Student: How does a binder cover greasy side chains on a target while also satisfying the charged and polar groups beside them? That is the problem at this site on a YopX domain-containing protein from Kurthia.

The target sequence is: MFKIEFIEEGISIRKIILKNLKTCTEEICFDHTMLLSFRNFRFMEIGETYCCKLFLSGKVTADGETYRFNRYVSIGTQHFCEIVNFKGDIYYIEDFHMKNHCKFIRFHVERKDLIQVGEIIHPILSE

The starting 76-residue minibinder is: QSSLGFYRLGDVIVYPIKLGRNLFVILKNKEGEIKSFKLRYKEMVSDEKIEELIEKVRGMSFDEQAEFFKKLKEEQ

Computed backbone of the complex, before any changes:
Amino acid sequence: MFKIEFIEEGISIRKIILKNLKTCTEEICFDHTMLLSFRNFRFMEIGETYCCKLFLSGKVTADGETYRFNRYVSIGTQHFCEIVNFKGDIYYIEDFHMKNHCKFIRFHVERKDLIQVGEIIHPILSE
Amino acid sequence: QSSLGFYRLGDVIVYPIKLGRNLFVILKNKEGEIKSFKLRYKEMVSDEKIEELIEKVRGMSFDEQAEFFKKLKEEQ
């Protein structure tokens, strides 16, 4: 569950600041759904709380932050790895990052993107 | 990369949305007509890849850009 702390509006991209109510982590992420006529995230409002899923763009690197692999998961029609940091923050990465049954991954995060808010899944993940 | 998430190419506005291996390209002309294309790659979509595609369609009309991305999707 995340509380919406701040929304910086844009034409196609919004910057969203979320607070994870379980871990107290503040997240800076992006909403790329603004130009979509259907199944977008425009309904999010500052101060409201939603179940959110965050996708991480980045690279596996030796100096990256450590995450525990939790499970493989389908979101829409695509497959991801669910990973968890030591605080209990949950994130999603492309499944090709996890090879050969690794329990941990060092990952350098470049960008965080909203892929699901409540029951609404980002349309780029649906077919 | 555009800081506003779009590229203005004459009378066409191009909105590339990347997420992992997925690229969703939205084209809008001055009359408000919209066409979109979903592309999926074998590796992460980079900003450099987006810039490459933008340069390939720079100078094309709306219909020419739409045909370019349609053909690119068919080659997937």

Tutor: Shape and charge both need attention. All the structures and binding outcomes here come from computation, with nothing measured. Each variant is compared with the baseline, the best design so far.

Student: Should I expect Y15F, L19V and I26V together to boost binding?

Tutor: No, expect a decline. In the baseline, these strand positions face a hydrophobic surface: binder Y15 rests on target L35, binder L19 nestles against target F55, I115 and I124, and binder I26 grazes target L35 and L36. The variant has no reliable modelled placement. Trimming these side chains may loosen the fit, but no single substitution can be blamed.

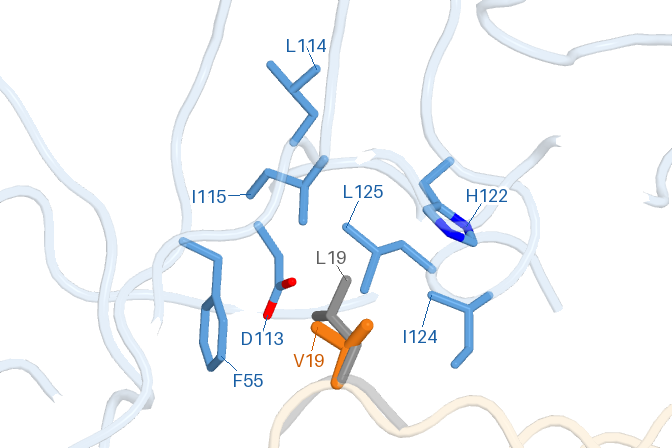
L19V, with the old side chain gray, the new one orange, and target residues including F55, I115 and I124 blue. Each close-up shows one of several predicted models, with close polar atoms joined by dashes; a bond that most other predictions lack is treated as absent in the text.

Student: Would you keep or drop the variant with Q1R, L19W and M44Q?

Tutor: Drop it; predicted binding suffers. Binder Q1 has no lasting contact, but the binder's loop residue M44 lies against target F55, S57, E94 and F96. Tryptophan could crowd leucine's space and glutamine could weaken methionine's packing, though there is no dependable complex to check.

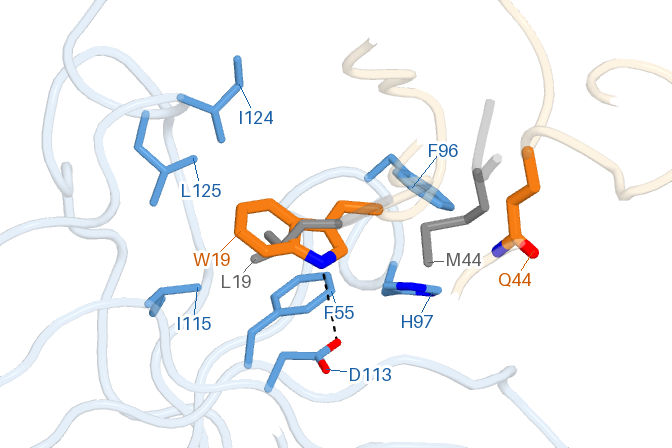
L19W and M44Q near target F55, F96, I115 and I124.

Student: Is binding preserved in the L4F variant?

Tutor: Yes, essentially preserved in the prediction. This binder loop position hydrogen-bonds to target S12 through its backbone, which phenylalanine does too. Neighbouring binder G5 loses its own bond to S12, and the baseline stays.

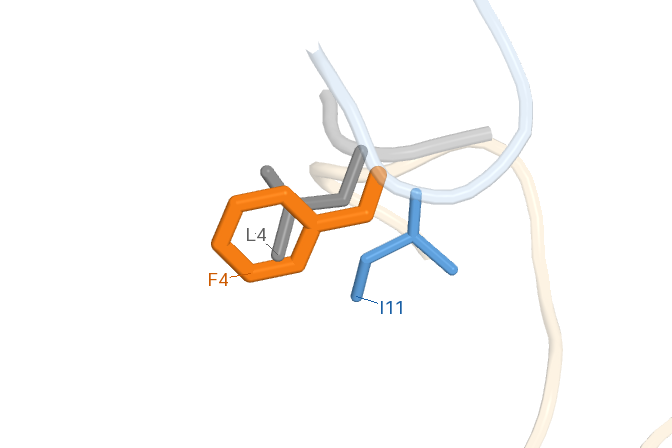
L4F beside target I11.

Student: Should I expect a boost from G5S, R21N and K38I?

Tutor: No, a decline is predicted. In the binder's loops, G5 bonds through its backbone to target S12, while R21 does so to target E94 and leans on E94 and F96. Binder K38, on strand 4, hydrogen-bonds to the target backbone at I124 and S126. Isoleucine's side chain cannot do that, which is one possible cause, but the variant's placement is uncertain.

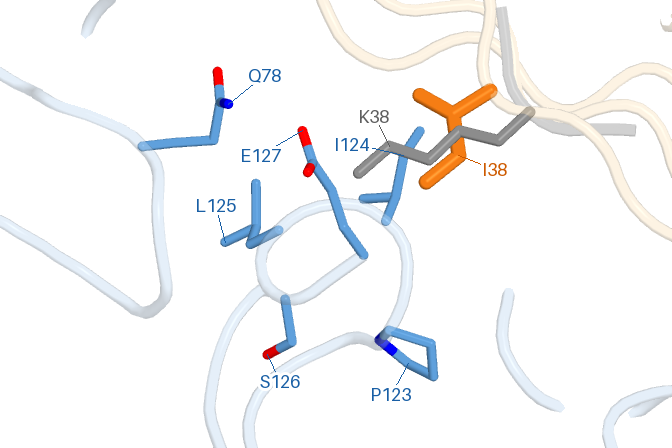
K38I near target Q78, I124, S126 and E127.

Student: Would you keep L19Y?

Tutor: Drop it; computed binding suffers badly, and no convincing complex emerges. The hollow formed by target F55, I115 and I124 accommodates leucine, but probably suits neither tyrosine's rigid ring nor its polar hydroxyl.

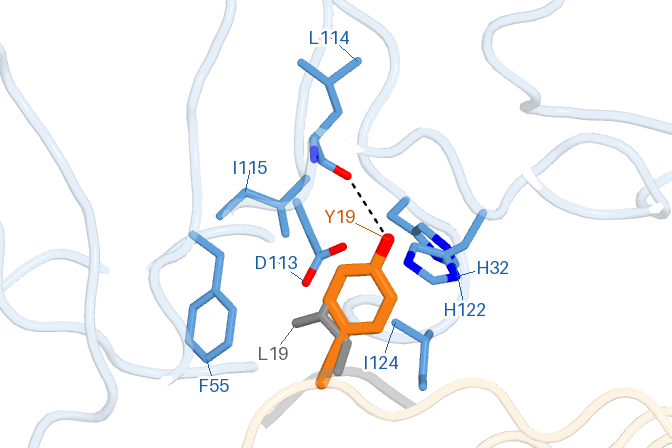
L19Y among target F55, I115, H122 and I124.

Student: Does binding hold up with R40D?

Tutor: No, it is predicted to fall. Binder R40, on strand 4, lies along target Q78 and hydrogen-bonds to it. Aspartate's contacts are unresolved, but it is much shorter, and its negative charge may be unwelcome near target E127.

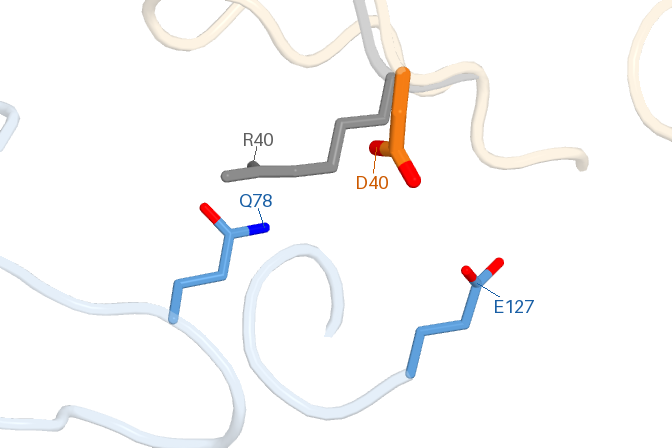
R40D with target Q78 and E127.

Student: Should L4E, F24Y and R40M improve binding?

Tutor: No, expect no real change, so the baseline stands. Binder E4 keeps the backbone bond to target S12, and Y24, on binder strand 3, covers target L36 and I124 as phenylalanine does. Binder M40 only brushes target Q78, while bonds from binder G5 to target S12 and binder K38 to target S126 disappear. Arginine's hydrogen bond thus looks dispensable here, suggesting that aspartate's trouble is its charge or length.

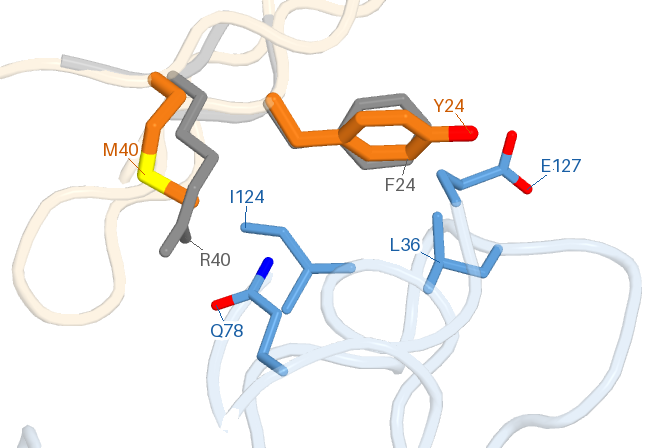
F24Y and R40M near target L36, Q78, I124 and E127.

Student: Would you keep or drop L19D with R21I and M44V?

Tutor: Drop it; predicted binding is far weaker, with no trustworthy placement. The original side chains together cover target F55, E94, F96, I115 and I124. Burying aspartate in leucine's greasy hollow would mean stripping water from a charge, a plausible cost, though the other substitutions may contribute.

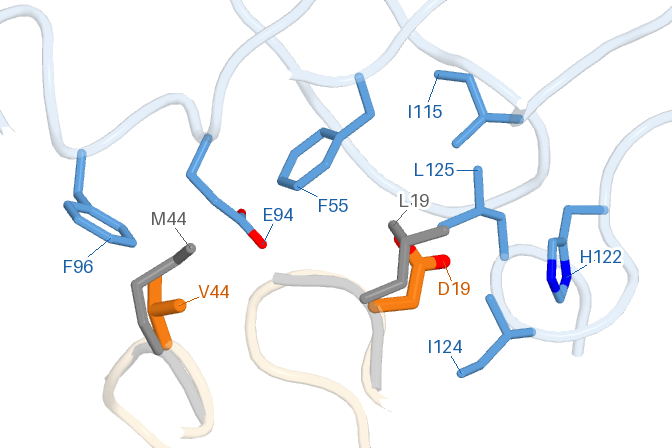
L19D and M44V, laid onto the earlier design's pose, near target F55, F96, I115 and I124.

Student: Is binding preserved with F37Y?

Tutor: Yes, modelled binding is about the same. Neither ring at this position on binder strand 4 makes sustained contact with the target, and the substitution is not carried forward.

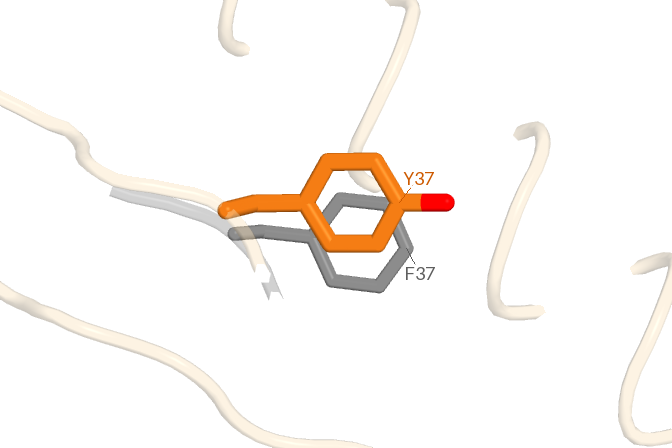
F37Y, with no target residue close enough to draw.

Student: Should I expect L19F to strengthen binding?

Tutor: No, expect it to weaken. Leucine's fit against target F55, I115 and I124 gives way to an uncertain arrangement. Phenylalanine is hydrophobic too, so shape seems to matter, and tyrosine's larger decline suggests an extra penalty for the hydroxyl.

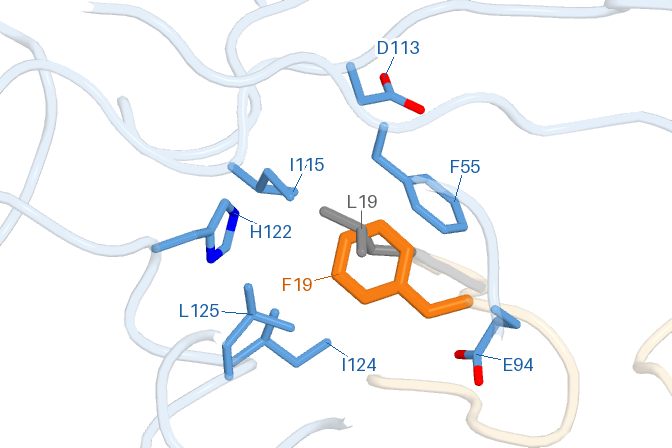
L19F among target F55, I115, I124 and L125.

Student: Is M44F one to keep?

Tutor: No, predicted binding suffers. Flexible methionine fits against target F55, S57, E94 and F96. A stiff ring may sit poorly on that partly polar surface, although the variant cannot be placed well enough to tell.

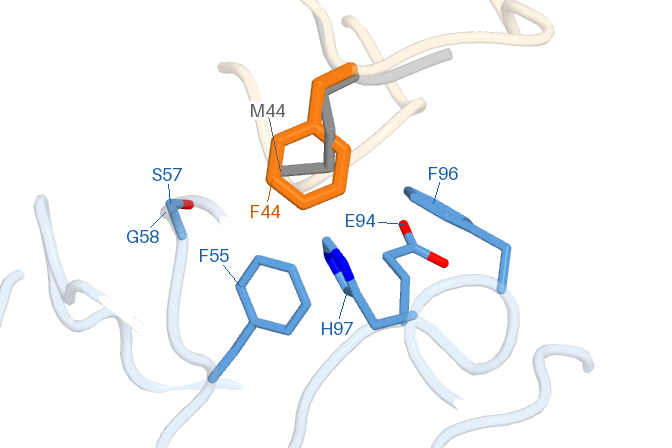
M44F near target F55, S57, E94 and F96.

Student: Is binding preserved in the I17E variant?

Tutor: No, it is reduced in the prediction. Binder I17, on strand 2, presses against target H32. Glutamate yields no credible complex, perhaps because this spot needs nonpolar cover more than a charged partner for histidine.

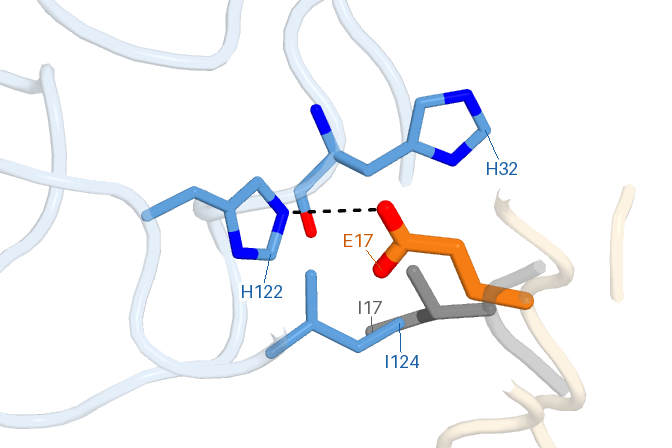
I17E beside target H32, H122 and I124.

Student: Should I expect a gain from G20Y, K38Y and M44T?

Tutor: No, expect a steep decline. The binder's loop residue G20 skims target F55 and E94, and tyrosine might crowd or strain that turn. The variant also replaces the lysine that bonds to the target backbone and the methionine lying against target F55 and F96. Without a reliable structure or separate tests, the cause stays open.

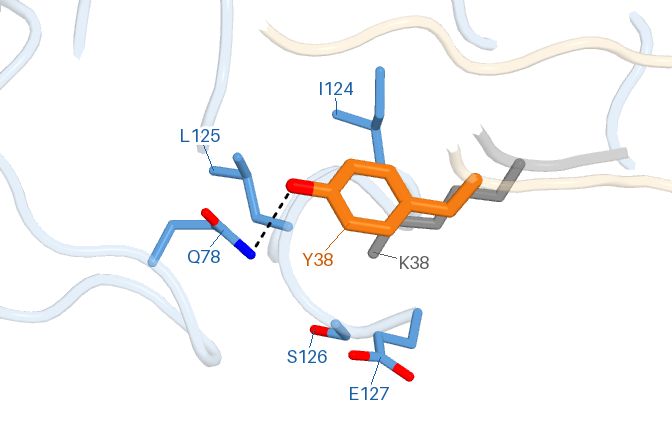
K38Y near target Q78, I124, S126 and E127.

Student: Would you keep or drop I13V, K28R and M44E?

Tutor: Keep them; predicted binding improves, and this becomes the baseline. Binder strand positions 13 and 28 have no steady target contact before or after. Binder E44 trades methionine's broader packing for contact with target S57, including a hydrogen bond. A carboxylate suits a serine hydroxyl, making M44E the likeliest contributor, but it is not tested alone.

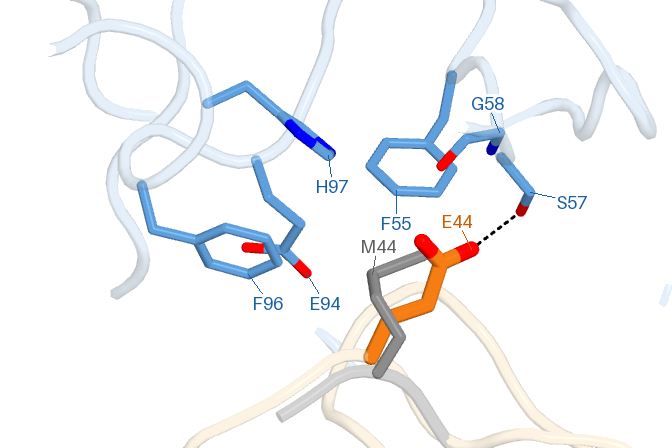
M44E near target S57, G58, E94 and H97.

Student: Is binding preserved when Y41F is added?

Tutor: Preserved and improved, by the prediction, so it joins the baseline. This binder loop position does not engage the target with either ring. Elsewhere, binder I17 gains contact with target L36, and binder L19 with target D113. However, binder R21 loses salt bridges to target E94 and D95, and binder E44 loses its bond to target S57. These mixed changes do not explain the gain.

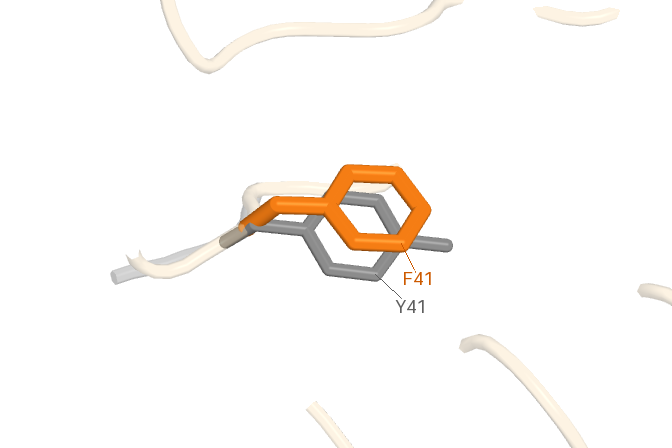
Y41F, with no target residue near enough to show.

Student: Should I expect F24K to boost binding?

Tutor: Yes, a large boost is predicted, and the substitution is kept. Binder K24 retains phenylalanine's contacts with target L36 and I124, then reaches target E127 to form a salt bridge. Lysine seems to suit this boundary because its hydrocarbon stem covers greasy residues while its charged tip meets an acid. Binder E44 also gains a hydrogen bond to target H97.

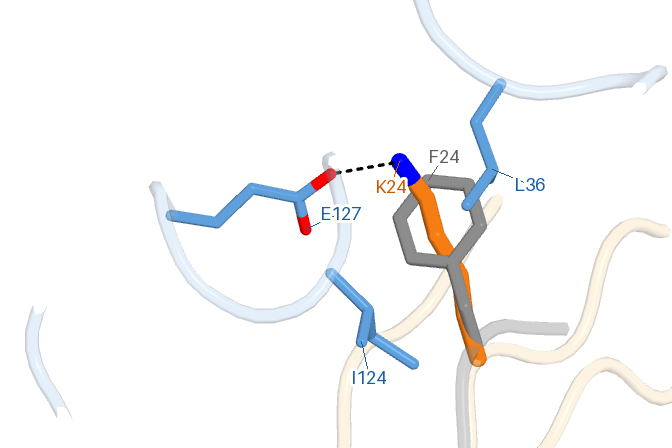
F24K with target L36, I124 and E127.

Student: Which design is best overall?

Tutor: That last variant, carrying I13V, F24K, K28R, Y41F and M44E, is predicted to bind far better than the start, with a confidently modelled interface.

Its sequence is: QSSLGFYRLGDVVVYPIKLGRNLKVILRNKEGEIKSFKLRFKEEVSDEKIEELIEKVRGMSFDEQAEFFKKLKEEQ

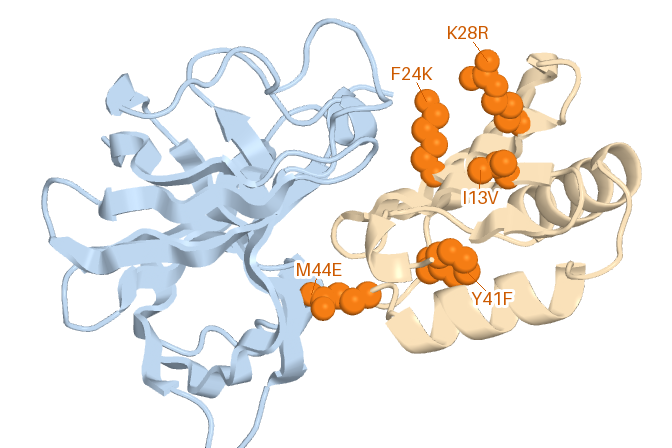
The final complex, with the target pale blue, the binder pale orange, and side chains that differ from the start as orange spheres.

Student: So what does this target want from a binder?

Tutor: The predictions favor a closely fitted hydrophobic centre with polar partners around it. On binder strand 2, that means leucine at 19 against target F55, I115 and I124, isoleucine at 17 against target H32 and L36, and Y15 left on target L35. The clearest gain is lysine at binder position 24, combining nonpolar contact with a salt bridge to target E127.

Around that centre in the final model, binder R21 pairs with target E94 and D95, binder N22 and R40 hydrogen-bond to target Q78, and binder K38 bonds to the target backbone at I124 and E127. Binder E44 bonds to target H97 and the backbone of G58. Their individual contributions are less certain, and phenylalanine at binder position 41 is favored without an evident reason.

On the binder, the predictions argue against aromatic rings at 19, phenylalanine at 44, glutamate at 17, aspartate at 40 and probably aspartate at 19. They favor adding charge where it can reach a partner while the greasy centre stays covered.